Target, the PH domain of human pleckstrin homology domain-containing family N member 1 (residues unprefixed): VVHYAKVQLRFQHSQDVSDCYLELFPAHLYFQAHGSEGLTFQGLLPLTELSVCPLEGSREHAFQITGPLPAPLLVLCPSRAELDRWLYHLEKQTALL

Starting antibody Fv (heavy and light chains prefixed H: and L:, each numbered sequentially): VH: QVQLQESGPGLVKPSETLSLTCTVSGFSVSNIILHWVRQAPGKGLEWLGVINRRGKTYYNTPFTSRLTISVDTSKNQFSLKLSSVTAADTAVYYCAREILNYLLHWGQGTLVTVSS VL: EIVLTQSPDFQSVTPKEKVTITCRASQSVGLLLHWYQQKPDQSPKLLIKHATFLNSGIPSRFSGSGSGTDFTLTINSLEAEDAATYYCQQSYSTLWTFGQGTKLEIK

Backbone model:
Amino acid sequence: VVHYAKVQLRFQHSQDVSDCYLELFPAHLYFQAHGSEGLTFQGLLPLTELSVCPLEGSREHAFQITGPLPAPLLVLCPSRAELDRWLYHLEKQTALL
Amino acid sequence: QVQLQESGPGLVKPSETLSLTCTVSGFSVSNIILHWVRQAPGKGLEWLGVINRRGKTYYNTPFTSRLTISVDTSKNQFSLKLSSVTAADTAVYYCAREILNYLLHWGQGTLVTVSS
Amino acid sequence: EIVLTQSPDFQSVTPKEKVTITCRASQSVGLLLHWYQQKPDQSPKLLIKHATFLNSGIPSRFSGSGSGTDFTLTINSLEAEDAATYYCQQSYSTLWTFGQGTKLEIK
């Protein structure tokens, strides 16, 4: 594991927010989250298929992931420092591919 | 770290085809999203186009009929071909690698002069 | 096509002063706006990515702000080595574009 942290995940247009660990591997991003109905939801996303963008607005420390997902996935970090670390590690791992 | 190196003839006659290569060191071209950008002397940067990891290309509108960007995985190289050149195509040509929607790594650039 | 308009086109600046360069997009590009520095006879170098994120190895006197259509690059205390041309670039569209450039010179 290259980097991991507790984050909140939310699909765009959904009110469901899930606490989970987001885990960065050398070529993949992995998460396992629980929906509001007790259902487990997980993704193993190749970095080569992802688009990553920080969200507009300075009040949240978040980035958006798009790719092989049913909808854009919002990643809410607990701090600006953690957001910076995620963007740094994602750049580094993507560049190594 | 990845290194990108442009190469090709420095002089091209009008109406002929400008042909450049971008050689990649340290990484397989199959993992690289590669852009071409040019800069006419004394002018700004002009985006030409991109080839993604799946080989799909997108070209800037004025170049759609003249520009071909391609990849040769066996030579670990990208190519740019620009047909029917004129003096307006005189520029420094750069190849650059996209990471997370920005151009992180740039080649040194190669000047191509179009002159009779 | 998304047009990026920078202001000013040219500025002559005294060292240690604060410099502000703006970039206006013809439509919203969210945070997909990046800044590059280019010195004479050199390749462009990435300064700021995603509007506000400083690239690794870039001095902290550089900063970026803005979102949507209005963006700013700031140099808090200009150094002589900052004499260069600066470009904004958007990656919101599949067809990328650069601003026309802002040239900074030292008085």
């Amino acid at each position: 594991v290259v980097h991991y942290a507790k984050v909140q995940l939310r699909f765009q247009h959904s009110q469901d927010v899930s606490d989970c660990y987001l885990e960065l591997f050398p070529a993949h991003l992995y998460f396992q989250a629980h929906g509001s109905e007790g259902l487990t939801f997980q993704g193993l996303l190749p970095l080569t298929e992802l688009s990553v963008c920080p969200l507009e607005g300075s009040r949240e420390h978040a980035f958006q992931i798009t790719g092989p997902l049913p909808a854009p996935l919002l990643v809410l970090c607990p701090s600006r420092a953690e957001l910076d670390r995620w963007l740094y590690h994602l750049e580094k791992q993507t560049a190594l591919l | 770290q990845v290194q990108l190196q442009e190469s090709g003839p420095g002089l091209v006659k009008p109406s002929e085809t400008l042909s450049l290569t971008c050689t990649v060191s340290g990484f397989s071209v199959s993992n690289i999203i590669l852009h071409w950008v040019r800069q006419a002397p004394g002018k700004g940067l002009e985006w030409l186009g991109v080839i993604n990891r799946r080989g799909k290309t997108y070209y800037n509108t004025p170049f759609t009929s003249r520009l071909t960007i391609s990849v040769d995985t066996s030579k670990n190289q990208f190519s740019l071909k620009l047909s029917s050149v004129t003096a307006a195509d005189t520029a420094v040509y750069y190849c650059a690698r996209e990471i997370l929607n920005y151009l992180l790594h740039w080649g040194q650039g190669t000047l191509v002069t179009v002159s009779s | 096509e998304i047009v990026l308009t920078q202001s000013p086109d040219f500025q002559s600046v005294t060292p240690k002063e604060k410099v502000t360069i703006t970039c206006r997009a013809s439509q919203s590009v969210g945070l997909l706006l990046h800044w590059y520095q280019q010195k004479p006879d050199q390749s462009p170098k990435l300064l700021i990515k995603h509007a506000t994120f400083l690239n690794s190895g870039i001095p902290s006197r550089f900063s970026g702000s803005g979102s949507g259509t209005d963006f700013t690059l700031t140099i808090n205390s200009l150094e002589a080595e900052d004499a260069a041309t600066y470009y904004c670039q958007q990656s919101y569209s599949t067809l990328w574009t650069f601003g026309q450039g802002t040239k900074l010179e030292i008085k």

No binding measurements were used here, and every structure and outcome is a computed prediction.

## Trial 1: L:F53R

L:F53R replaced a CDR-L2 phenylalanine that lay against P54 and the helical residues R80, L83, D84 and L87. The substitution left the predicted hold on the target tighter than that of the starting design, and the variant became the current lead. The arginine retained only the L87 contact, while framework residue L:S67 gained a hydrogen bond to E56. That bond may have contributed, as may a positive charge near the acidic D84, although no salt bridge to D84 appeared.

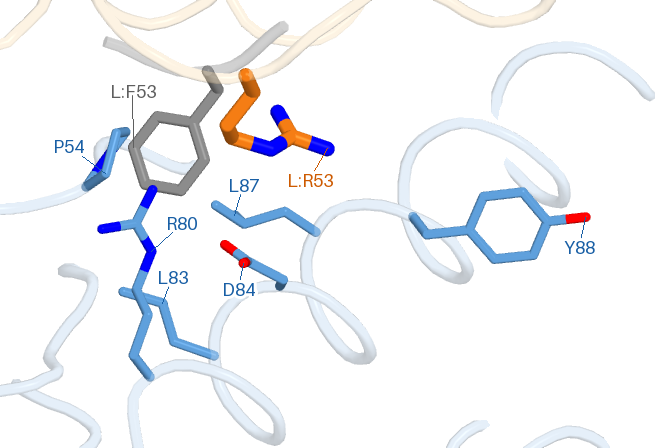
L:F53R is shown with the old side chain in gray, the new one in orange, and target residues including P54, R80, D84 and L87 in blue. In every panel, a dashed line is a polar contact in that particular model; the text counts only contacts that most of the models share.

## Trial 2: L:L31M

L:L31M altered a CDR-L1 leucine that rested on P54, L55 and E56, where a target strand runs into a loop. The mutant was predicted to bind far less avidly than the current lead and was discarded. Methionine touched only E56, suggesting that the branched leucine fitted this surface better than a flexible, unbranched chain.

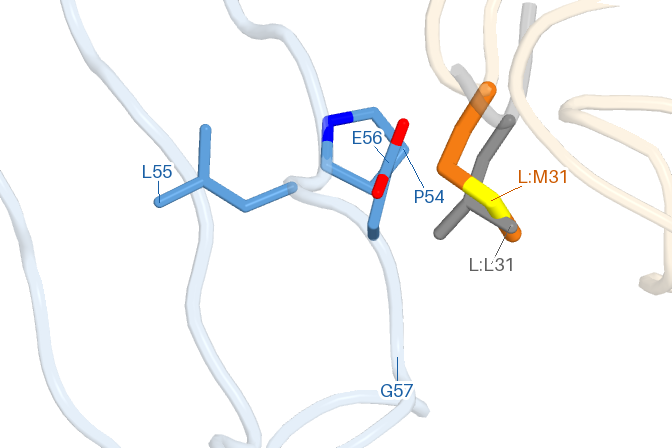
L:L31M is shown beside target residues P54, L55, E56 and G57.

## Trial 3: H:N31M

H:N31M exchanged a CDR-H1 asparagine that contacted L97 and hydrogen-bonded to its backbone. Judged against the current lead, the variant's modelled hold was much looser, and it was set aside. Its position on the target could not be assigned reliably. A methionine side chain cannot donate a hydrogen bond, so loss of the link to L97 was a plausible cause.

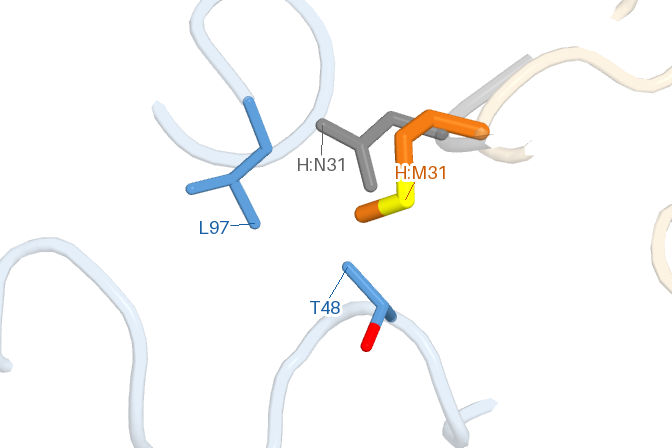
H:N31M is shown with target residues T48 and L97.

## Trial 4: H:R53Q

H:R53Q changed a CDR-H2 arginine that packed against the helical residue T48 and hydrogen-bonded to its backbone. With this substitution the predicted affinity fell, and the current lead was retained. Glutamine preserved the hydrogen bond but lost the packing, which implied that the length or charge of arginine added something beyond the bond itself.

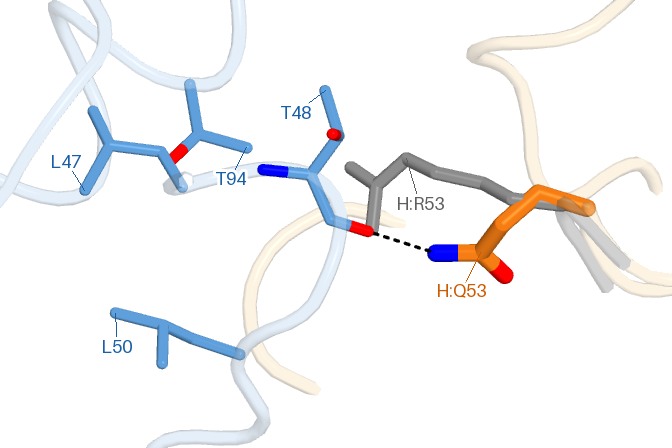
H:R53Q is shown near target residues L47, T48, L50 and T94.

## Trial 5: L:L31D

L:L31D placed aspartate where the CDR-L1 leucine covered P54, L55 and E56. After the substitution, computed affinity was much lower than that of the current lead, and leucine was kept. No dependable binding geometry emerged. A short carboxylate would probably give up the nonpolar contact with P54 and might also repel E56.

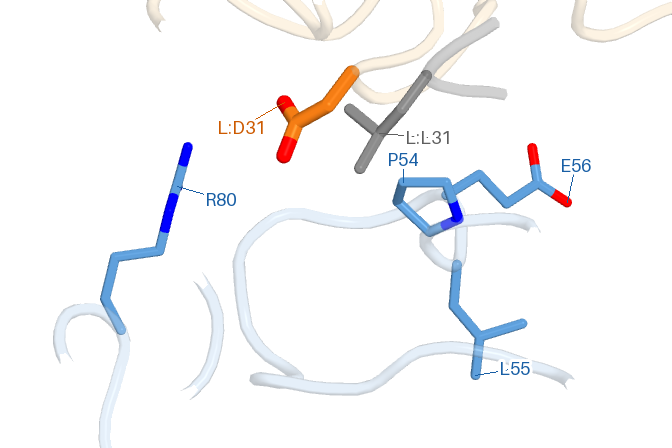
L:L31D is shown with target residues P54, L55, E56 and R80.

## Trial 6: H:Y102H

H:Y102H replaced a CDR-H3 tyrosine that both leaned on and hydrogen-bonded to the helical residue E91. The substitution was predicted to be strongly unfavorable for binding and was not adopted. The modelled complex was too uncertain for its contacts to be read. Histidine can also form hydrogen bonds, but it may have lacked the reach of the tyrosine hydroxyl.

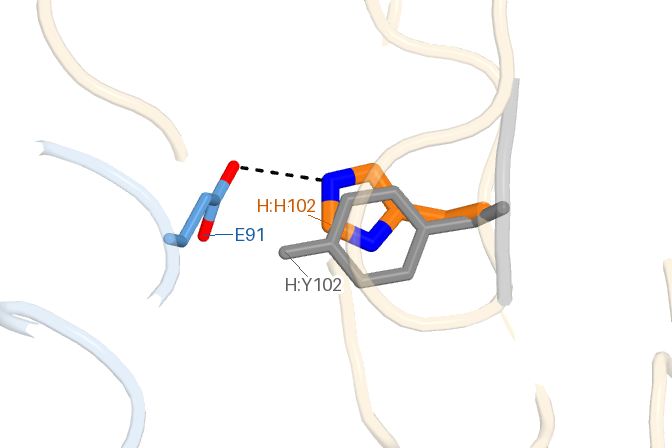
H:Y102H is shown next to target residue E91.

## Trial 7: H:I99P

H:I99P introduced proline into CDR-H3 at an isoleucine that sat against E91, T94 and A95. It left the predicted hold far looser than that of the current lead and was dropped. The variant had no well-defined placement on the target. Proline removes a backbone NH and restricts the main chain, so it may have distorted the loop as well as reducing the hydrophobic cover of the helix.

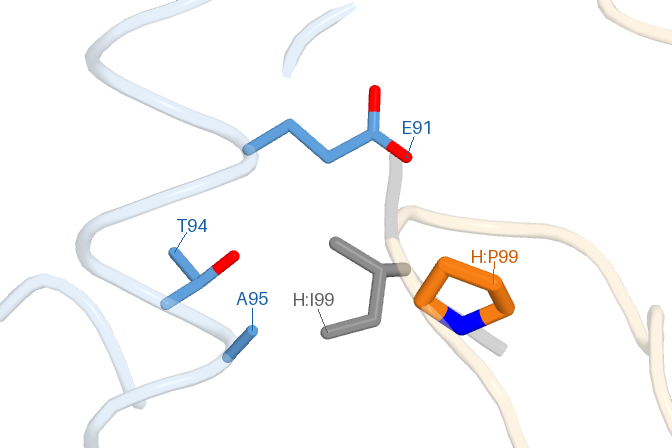
H:I99P is shown with target residues E91, T94 and A95.

## Trial 8: H:L104A

H:L104A shortened a CDR-H3 leucine that contacted E91. The mutant was expected to bind much less avidly than the current lead, which stayed in place. Its contacts could not be established with confidence. A lone methyl group probably left a gap beside E91 or gave the loop too little support.

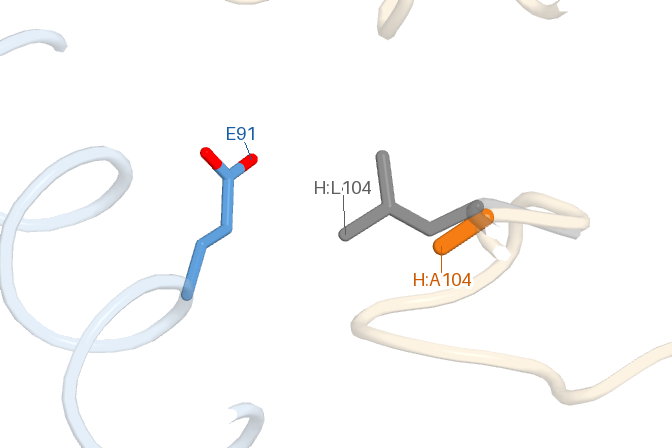
H:L104A is shown beside target residue E91.

## Trial 9: H:R97I

H:R97I replaced a CDR-H3 arginine that hydrogen-bonded to the backbones of T94 and A95 and packed against A95. Relative to the current lead, the variant's computed hold was far looser, so arginine was retained. The prediction gave no trustworthy arrangement of the complex. T94 and A95 lie near the C-terminal end of a helix, where exposed carbonyls suit a positively charged donor, a role that isoleucine presumably could not fill.

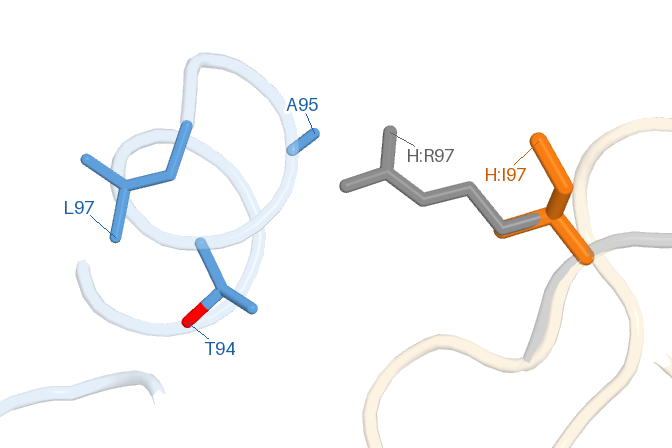
H:R97I is shown superimposed on the earlier design's pose, with target residues T94, A95 and L97.

## Trial 10: H:N101V

H:N101V altered a CDR-H3 asparagine that only grazed the strand residues V52, C53 and P54. With valine, the predicted affinity fell sharply, and the current lead was unchanged. The binding mode became uncertain. Such light original contacts did not explain the size of the loss, although a polar amide may suit the strand backbone, or the shape of the loop, better than a β-branched hydrocarbon.

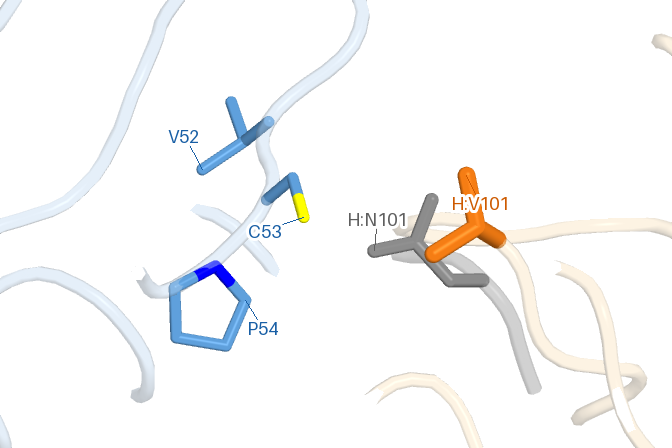
H:N101V is shown with target residues V52, C53 and P54.

## Trial 11: L:R53M

L:R53M exchanged the arginine introduced in trial 1, which touched L87. Afterwards the predicted affinity was lower than that of the current lead, and arginine stayed. Methionine packed against D84, L87 and Y88, and L:L32 gained contact with P54, but the hydrogen bond from L:S67 to E56 disappeared. As with phenylalanine, broader nonpolar packing seemed to be worth less than the charge of arginine or the hydrogen bond that accompanied it.

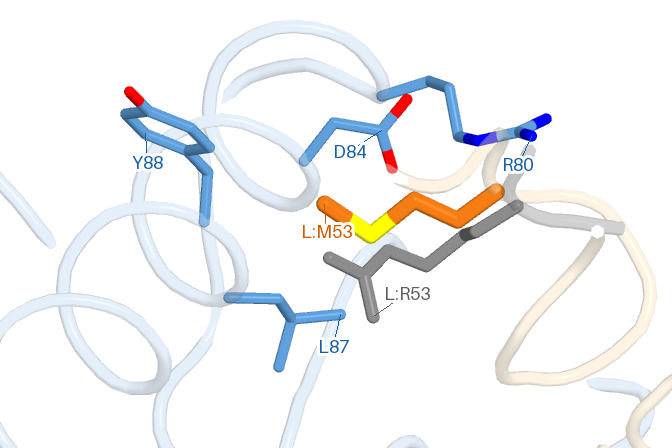
L:R53M is shown near target residues R80, D84, L87 and Y88.

## Trial 12: H:R53Y

H:R53Y put tyrosine in place of the CDR-H2 arginine that lay against T48 and bonded to its backbone. The substitution was computed to be unfavorable for binding and was not carried forward. Tyrosine kept the packing but lost the hydrogen bond, while H:R54 regained a salt bridge to E49 seen in the starting design. Together with H:R53Q, this suggested that the position benefited from both interactions with T48, which only arginine supplied among the residues tried.

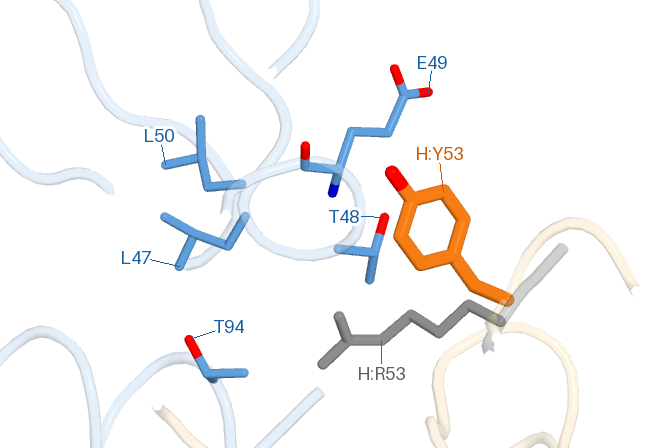
H:R53Y is shown with target residues L47, T48, E49, L50 and T94.

## Trial 13: H:F27L

H:F27L changed a CDR-H1 phenylalanine that, in the current lead, contacted L96 and L97 at the target's C terminus. It left the modelled hold tighter, and the variant, which also carried L:F53R, became the current lead. Leucine touched only L97, so added contact did not account for the gain. A smaller hydrophobic side chain may have been easier to accommodate beside the end of the helix.

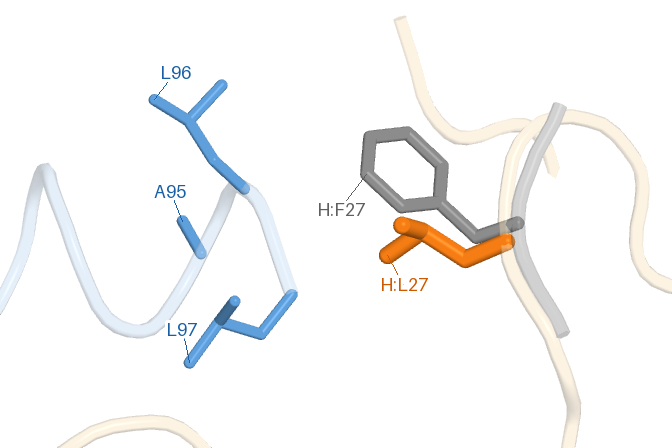
H:F27L is shown beside target residues A95, L96 and L97.

## Trial 14: H:K56D

H:K56D reversed the charge of a CDR-H2 residue that had no persistent contact with the target. The mutant was predicted to bind more avidly than the current lead and replaced it, with L:F53R and H:F27L retained. Aspartate made no stable contact either, so the contacts offered no explanation. An indirect effect on loop conformation or overall electrostatics was possible.

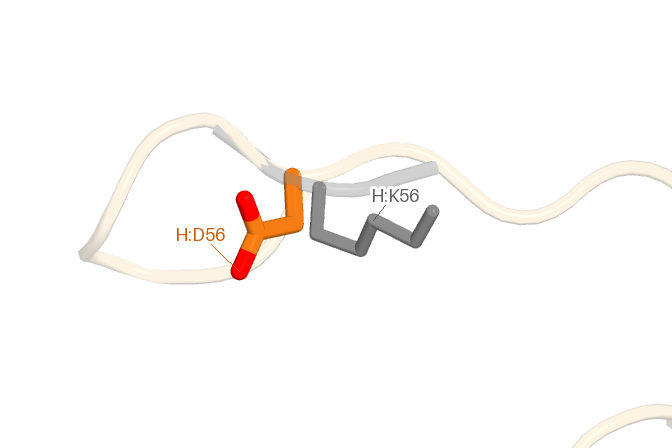
H:K56D is shown with no target residue near enough to be drawn.

## Trial 15: H:Y102R

H:Y102R substituted arginine for the CDR-H3 tyrosine that packed against E91 and hydrogen-bonded to it. Judged against the current lead, the variant's predicted hold was much looser, and it was rejected. The model could not settle on a reliable complex. Although arginine could in principle pair with glutamate, complementary charge apparently did not replace the rigid ring and positioned hydroxyl of tyrosine.

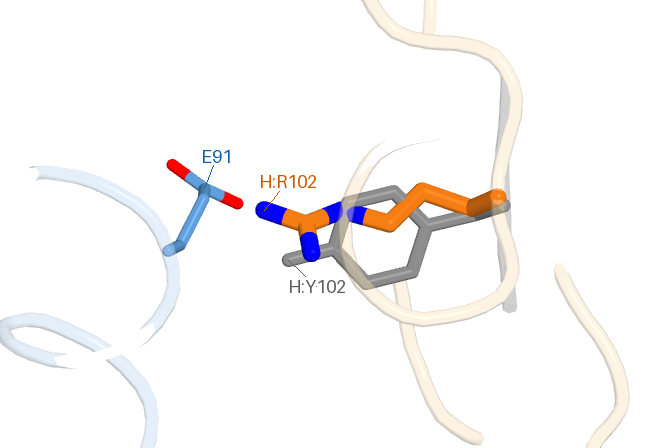
H:Y102R is shown overlaid on the earlier design's pose, with target residue E91.

## Trial 16: H:Y102H

H:Y102H again replaced the tyrosine bonded to E91, now in a design containing H:F27L and H:K56D. With histidine, the computed affinity fell steeply, and the current lead stood. This time the contacts could be read, and histidine scarcely reached E91. L:K49 gained packing against E91 and L:R53 formed a salt bridge with it, whereas H:L104 lost contact with E91 and L:L31 with L55. The new light-chain interactions appeared unable to offset these losses, consistent with a need for the reach of tyrosine.

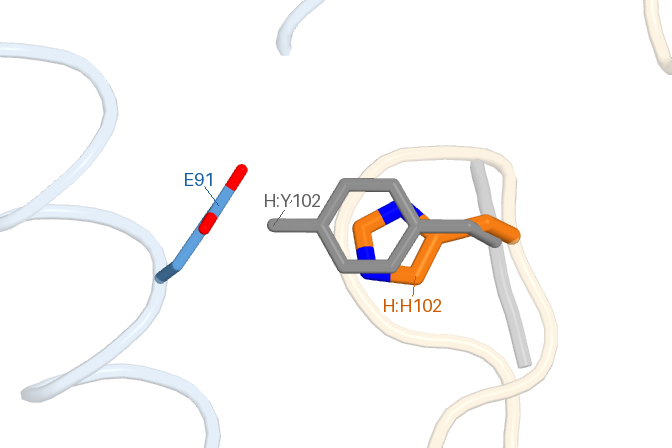
H:Y102H is shown with target residue E91.

## Trial 17: L:L32I

L:L32I converted a CDR-L1 leucine that rested on C53 into its isomer. After the substitution, predicted affinity was far lower than that of the current lead, and leucine was kept. Isoleucine still touched C53 and also reached P54, so the contacts did not explain the loss. Branching closer to the backbone may have strained the loop or displaced its neighbors.

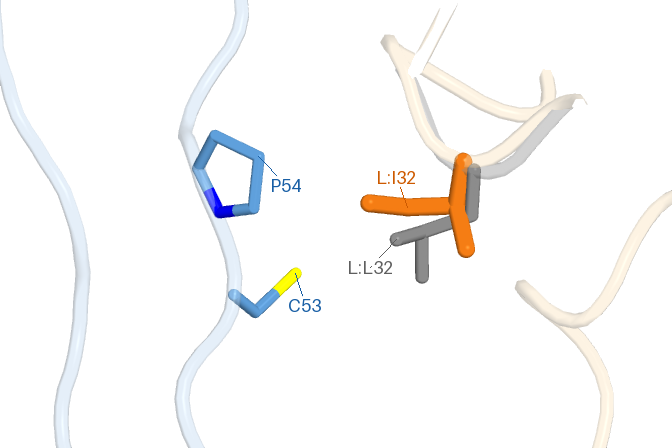
L:L32I is shown beside target residues C53 and P54.

## Final design and target preferences

The best design overall came from trial 14 and combined L:F53R+H:F27L+H:K56D. It was predicted to bind far more tightly than the starting design, and its interface was modelled with confidence.

Final sequence: VH: QVQLQESGPGLVKPSETLSLTCTVSGLSVSNIILHWVRQAPGKGLEWLGVINRRGDTYYNTPFTSRLTISVDTSKNQFSLKLSSVTAADTAVYYCAREILNYLLHWGQGTLVTVSS VL: EIVLTQSPDFQSVTPKEKVTITCRASQSVGLLLHWYQQKPDQSPKLLIKHATRLNSGIPSRFSGSGSGTDFTLTINSLEAEDAATYYCQQSYSTLWTFGQGTKLEIK

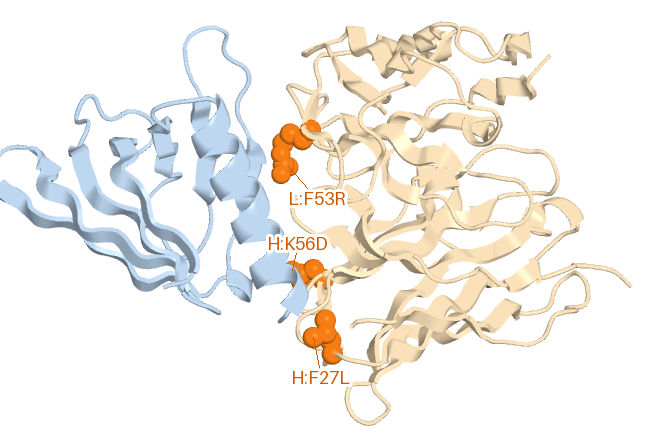
The whole final complex is shown with the target in pale blue, the binder in pale orange, and side chains that differ from the start as orange spheres.

The predictions favored a binder that surrounded E91, using the ring and hydroxyl of H:Y102, the aliphatic side chains of H:I99, H:L100 and H:L104, and a salt bridge from L:K49. They also favored polar side chains able to bond to the target backbone: H:R97 at T94 and A95, H:N31 at L97, and H:R53 at T48. In the final model H:N101 likewise bonded to the backbone of V52, which may explain its sensitivity to substitution.

Along C53 to E56, leucine was preferred at both L:31 and L:32, and the light chain added hydrogen bonds from L:S67 to E56 and from L:T52 to R80. The predicted gains came from arginine at L:53 beside L87, leucine at H:27 beside L97, and aspartate at H:56, outside the direct contacts.

The predictions argued against replacing backbone-bonding residues with hydrophobic ones, placing proline at H:99 or alanine at H:104, exchanging H:Y102 for histidine or arginine, and putting an acid at L:31 near E56. Even conservative replacements of the CDR-L1 leucines were costly, and touching more target residues did not by itself improve predicted binding.